Minibinder edits against a Bradyrhizobium YdhR family protein

The target was a YdhR family protein from Bradyrhizobium.

Target sequence: MITAVVRYKLPPQIDYAACREHFHKIAPDFREVTGLISKHFIWSENGWAGGVYQWERIEDAKAFYTGPWLEGIIQRYGMKPQIDFYEVFAVTDNTRGKIELFKETVASKWL

Starting binder, the first reference: GEEEVLRRAERLYEELLGRPPLAYIREIRREAYRYYAERGLSEEEIYAELRERIEILAEVKAEQ

This is the structural model for those sequences.
């Protein structure tokens, strides 16, 4: 499992309400993204926004971030998004009462 | 007008990326055009904004 943290700076035409409205509009579409486990659509009062993604595989994440999504981000926000990948070693899920422990992957080969 | 500026931006996109944009990209540009037009930017100023974003995309794609 891979966590991706994506961030971009909001341009002047996109205030808090516009950001929220857009994320509400597009969130259902992410149900169709291959290999995506979950996404949190995030906003900060420092003027940055983005998403925190949980992916099954790095290959699915790389295909998504280099495809049509990237063009949309650059055209909407006017900048290259910041994207950082993390290998997930463990998950504590108190809502479901579950702990998952992950074996080491070949994470060094996706950098 | 709007359609002329958007066509000009699309021609630049095709020149730099070698393909037409997807439909949703066109709508992003139309929304940006309308935002700037409401604020009194000239057609050349609006085109300059759209051009800059297309050039950023082309640079990013060239690095991949």
């Amino acid at each position: 499992m891979i966590t991706a943290v994506v961030r971009y700076k909001l341009p002047p035409q996109i205030d808090y309400a516009a950001c929220r409205e857009h994320f509400h509009k597009i969130a259902p579409d992410f149900r169709e993204v291959t290999g995506l486990i979950s996404k949190h659509f995030i906003w900060s009062e420092n003027g940055w926004a983005g998403g925190v993604y949980q992916w099954e595989r790095i290959e699915d994440a790389k295909a998504f971030y280099t495809g049509p999504w990237l063009e949309g981000i650059i055209q909407r926000y006017g900048m290259k998004p910041q994207i950082d990948f993390y290998e997930v070693f463990a998950v504590t899920d108190n809502t479901r009462g579950k702990i998952e422990l992950f074996k080491e992957t070949v994470a060094s080969k996706w950098l | 007008g709007e359609e002329e500026v958007l066509r000009r931006a699309e021609r630049l996109y095709e020149e730099l990326l070698g393909r037409p944009p997807l439909a949703y990209i066109r709508e992003i540009r139309r929304e940006a055009y309308r935002y700037y037009a409401e604020r009194g930017l000239s057609e050349e100023e609006i085109y300059a904004e759209l051009r800059e974003r297309i050039e950023i995309l082309a640079e990013v794609k060239a690095e991949q």

All structures and binding changes described here were predicted by computer, with nothing measured in the lab.

The first mutant, I25K, replaced an isoleucine in the binder's second helix that lay against target E71 and Q75. Predicted binding was reduced, and the edit was dropped. The lysine had no reliable placement; despite the acidic E71 nearby, this spot probably suited a compact hydrophobic side chain better.

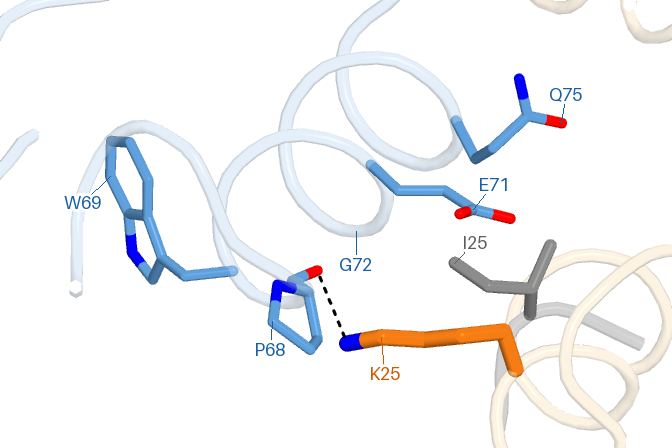
Binder edit I25K near target E71, G72 and Q75, with the old side chain gray, the new one orange and target residues blue. These views use one predicted model apiece and draw its polar contacts as dashes; a bond that most other predictions lack is treated as absent in the text.

The next mutant combined I54Y and E63W in the third helix. I54 had only grazed target Q75, while E63 formed a salt bridge with target K80. Computed binding fell sharply, and neither edit was kept. With the complex poorly defined, the cost of losing the bridge could not be separated from that of adding bulky rings.

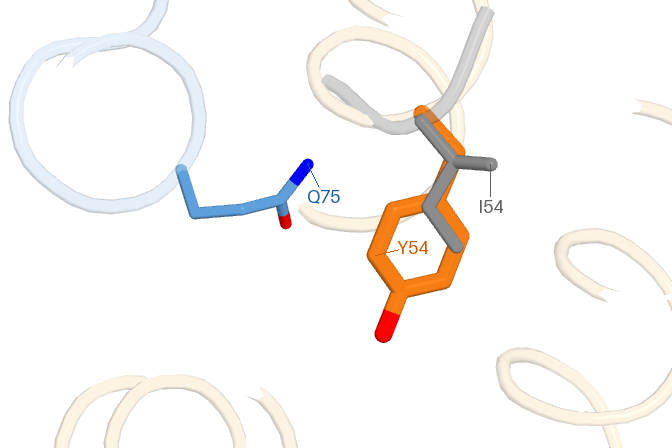
Binder edit I54Y with target Q75.

I28K was paired with R53A. I28 had rested on target G72, Q75 and R76, while R53 hydrogen-bonded to Q75 and the R76 backbone and lay against Q75 and G78. A large predicted loss ruled the pair out. No dependable pose emerged, but alanine could not supply arginine's side-chain bonds, and lysine might have repelled target R76.

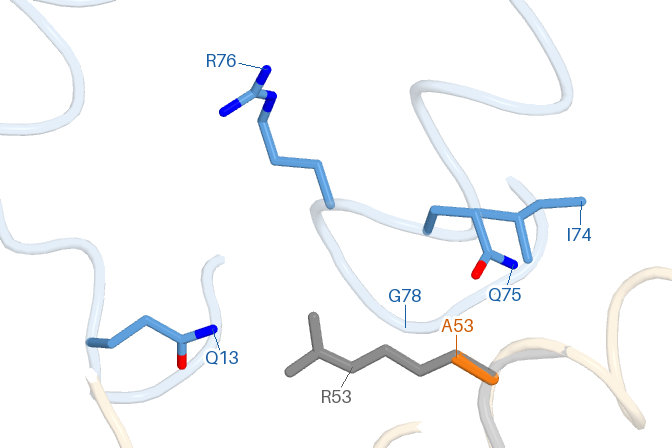
Binder edit R53A, overlaid on the reference pose, near target Q75, R76 and G78.

I28M and I56W changed the same isoleucine and another that touched target I74. Predicted binding was greatly reduced, so the reference stood. The docking was uncertain. Both replacements were hydrophobic, suggesting that shape mattered at one or both sites.

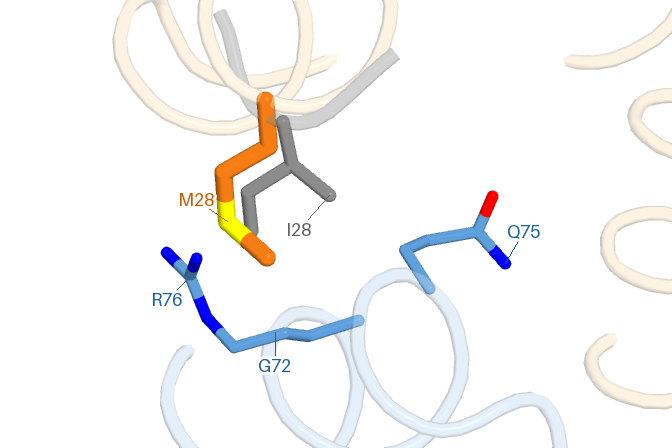
Binder edit I28M, overlaid on the reference pose, beside target G72, Q75 and R76.

Y24D removed a tyrosine that covered target G72 and hydrogen-bonded to the backbone of P68 and G72. The edit was predicted to be harmless, though it was not adopted. Aspartate made no lasting target contact, so the tyrosine's interactions appeared dispensable.

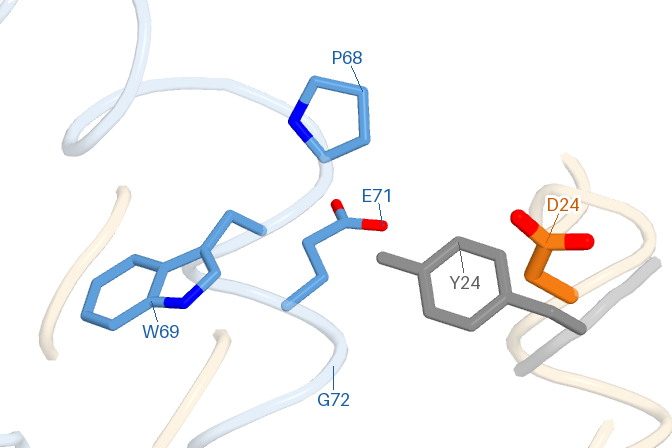
Binder edit Y24D near target P68 and G72.

L57M altered a third-helix leucine nestled against target E71 and I74. Computed binding was essentially unchanged, and leucine stayed. Methionine touched the same residues, and binder Y13 gained packing against target E71. A flexible nonpolar chain seemed an adequate substitute.

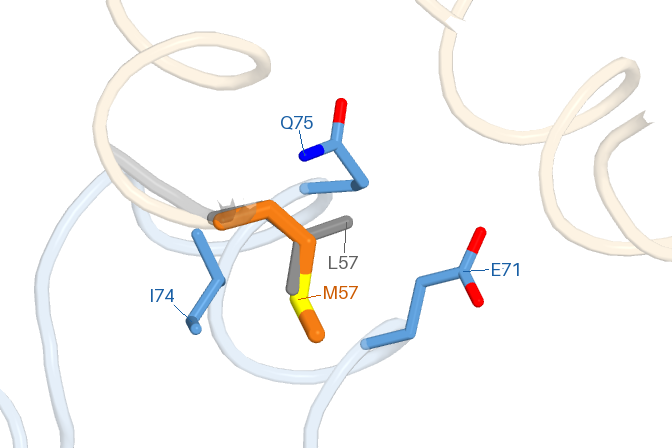
Binder edit L57M beside target E71, I74 and Q75.

Y35S and L57K together replaced that leucine and a tyrosine resting on target Q13. The pair was predicted to be harmful and was discarded. The binding arrangement was unresolved; either the missing ring or a charge beside hydrophobic target I74 could have been responsible.

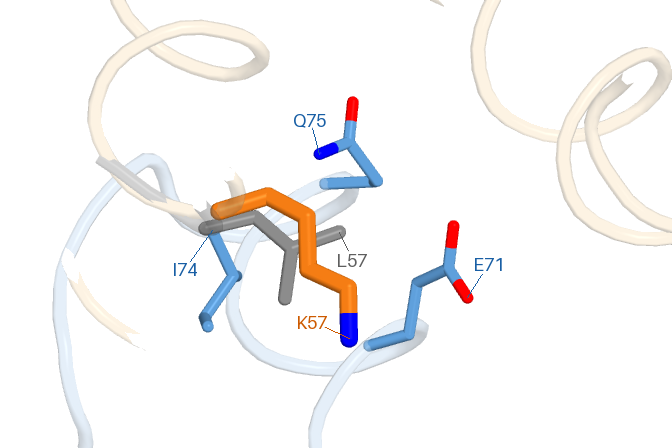
Binder edit L57K near target E71, I74 and Q75.

R29Y exchanged a second-helix arginine that hydrogen-bonded to target Q75. Predicted binding improved, and this mutant became the reference. Tyrosine preserved a hydrogen bond to Q75 and also packed against it, so a ring offering both polar and surface contact probably explained the gain. Elsewhere, binder Y13 settled against target E71, and binder I28 lost touch with target G72.

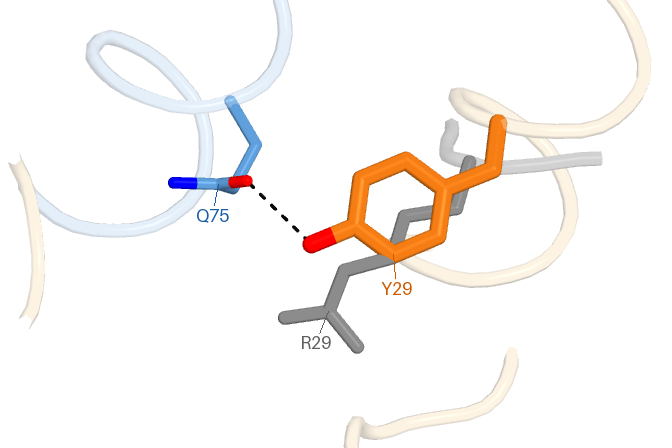
Binder edit R29Y with target Q75.

On this background came Y24N and L57R. Y24 had contacted target P68 and G72, and L57 now lay against E71, I74 and Q75. Computed binding went down steeply, and both edits were rejected. Neither residue could be placed with confidence. Since position 24 had tolerated aspartate, the arginine was the likelier cause.

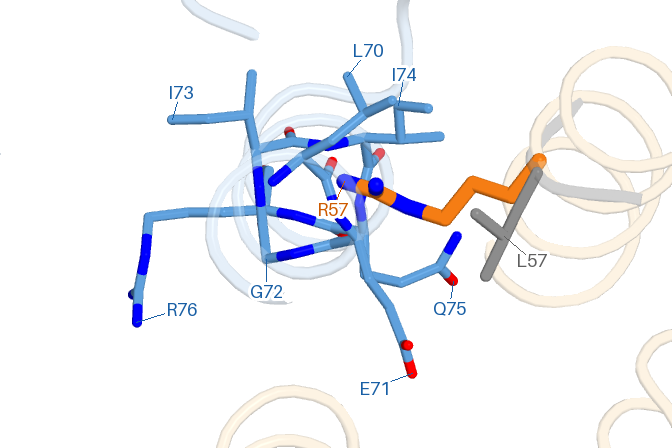
Binder edit L57R, overlaid on the reference pose, near target E71, I74 and Q75.

Another mutant joined I28V, at a residue touching target Q75 and R76, with I54K, at one on the fringe of Q75. It was expected to reduce affinity greatly and went no further. There was no trustworthy pose to explain why. Valine might have covered too little surface, or lysine might have disturbed the binder's own packing.

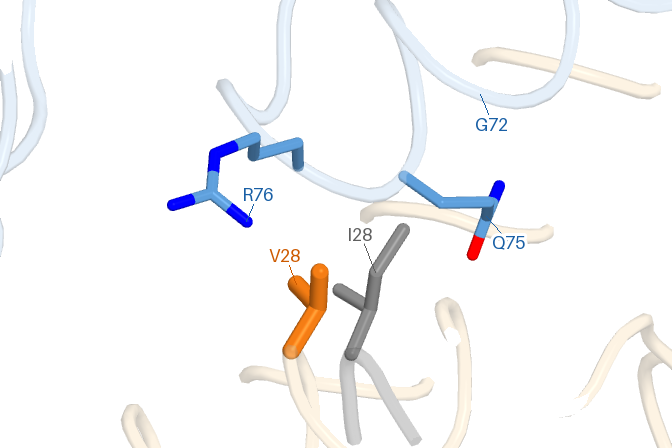
Binder edit I28V beside target G72, Q75 and R76.

Y24E and R53A replaced the tyrosine over target G72 and the arginine bonded to Q75 and R76. The predicted loss was large, leaving the reference in place. Although the complex was ill defined, the tolerance for an acid at position 24 pointed toward R53A.

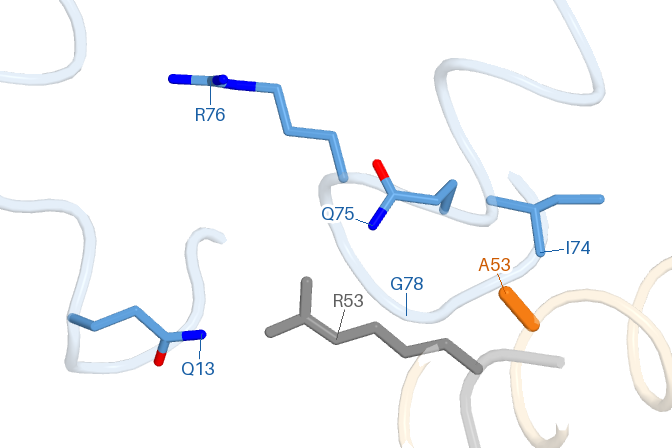
Binder edit R53A near target Q75, R76 and G78.

Y35W enlarged the ring that sat on target loop residues P12 and Q13. Predicted binding hardly moved, and tyrosine was retained. Tryptophan met the same residues, so its extra area apparently added little.

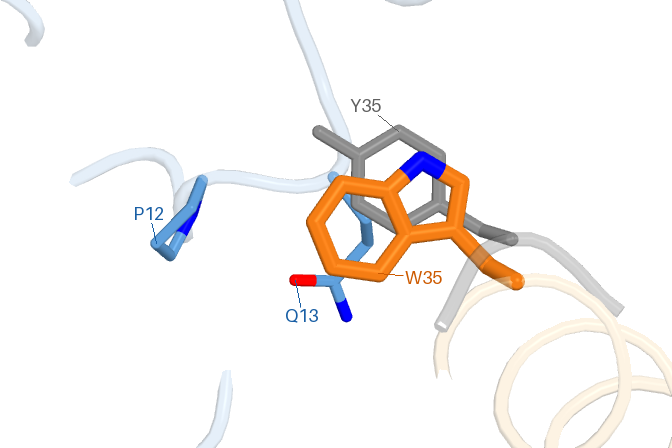
Binder edit Y35W with target P12 and Q13.

R53E alone reversed the charge of the arginine that reached target Q75, R76 and G78. Computed binding dropped heavily, and the edit was set aside. No convincing pose remained. Glutamate cannot donate side-chain hydrogen bonds to backbone carbonyls, and neither can alanine, so losing that ability plausibly contributed to every loss involving this position.

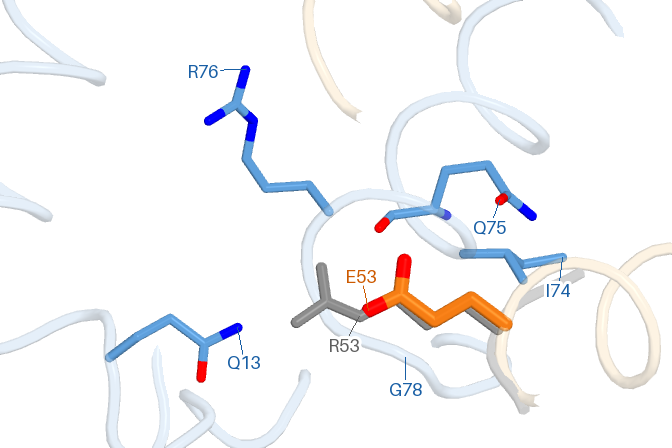
Binder edit R53E near target Q75, R76 and G78.

L57R was then tried by itself, replacing the leucine against target E71, I74 and Q75. It was predicted to be very harmful and was not kept. Its placement was uncertain, but this edit evidently could account for the loss seen with Y24N. Given the methionine and lysine mutants, the site probably needed nonpolar contact with target I74 more than a charge partner for E71.

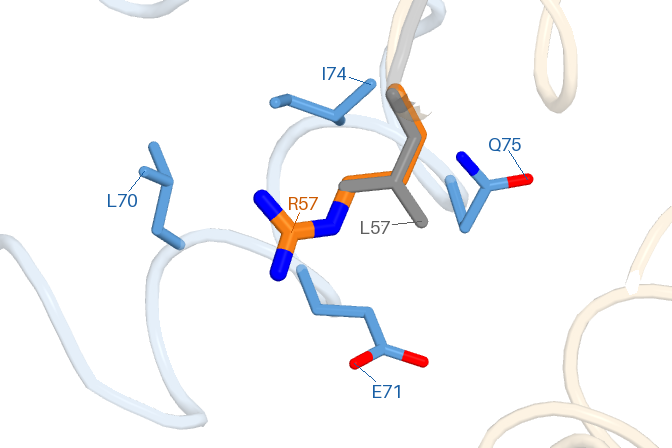
Binder edit L57R, overlaid on the reference pose, among target L70, E71, I74 and Q75.

E38G in the second helix and E52R in the third replaced glutamates that had no persistent target contact. The pair was expected to enhance affinity and became the new reference. G38 remained uninvolved, while R52 hydrogen-bonded to the backbone of target G78. That bond offered a plausible reason, although neither edit was tested alone.

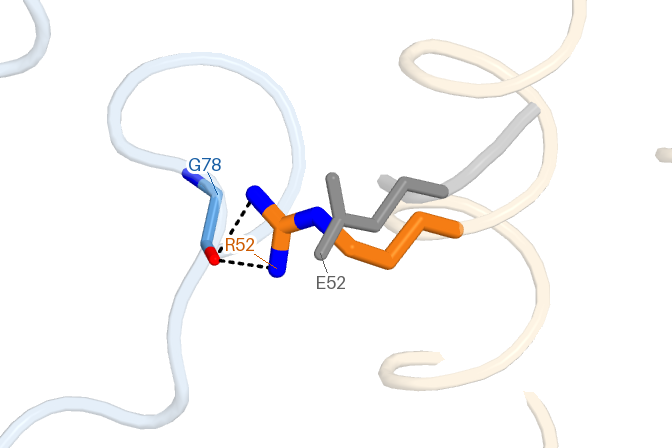
Binder edit E52R with target G78.

E14R and K61E changed a first-helix glutamate with no regular target partner and a lysine bonded to the backbone of target T66. Predicted binding was about the same, so the reference was retained. R14 found no partner either, and E61 lacked the T66 bond and sat near the like-charged target E71. The contacts did not explain why this cost so little.

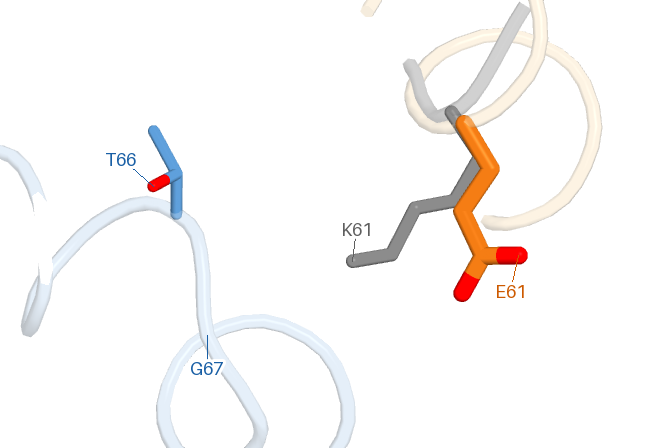
Binder edit K61E near target T66 and G67.

The best design overall carried R29Y, E38G and E52R, and showed a large predicted gain over the start, with a confidently modelled interface.

Final sequence: GEEEVLRRAERLYEELLGRPPLAYIREIYREAYRYYAGRGLSEEEIYAELRRRIEILAEVKAEQ

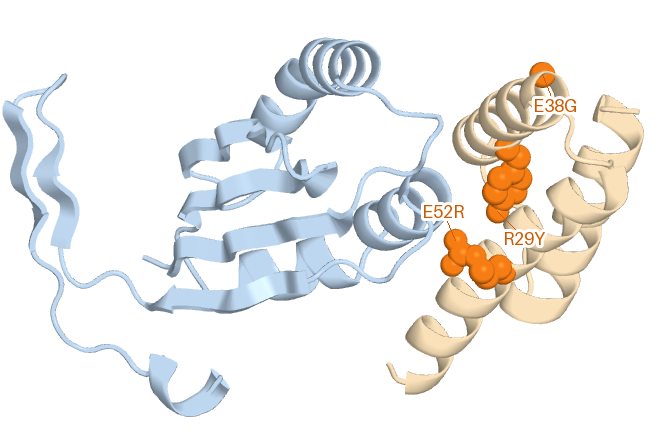
The whole final complex, with the target pale blue, the binder pale orange and side chains that differ from the start as orange spheres.

The predictions favored a binder that covered the target helix around E71, I74, Q75 and R76 and offered hydrogen-bond donors to the backbone where it ran into a loop. On the binder, that meant arginine at 53, tyrosine at 29 against target Q75, and leucine or methionine at 57 against target I74. Isoleucine was preferred to lysine at 25, and arginine at 52 was favored in combination with glycine at 38. The isoleucines at 28, 54 and 56 looked worth preserving, though they were only changed in pairs.

Binder position 24 was more forgiving, 35 accepted tyrosine or tryptophan, and 61 tolerated glutamate alongside E14R. The predictions argued most clearly against reversing the charge at 53, or putting a basic residue at 25 or 57, however inviting target E71 looked as a partner.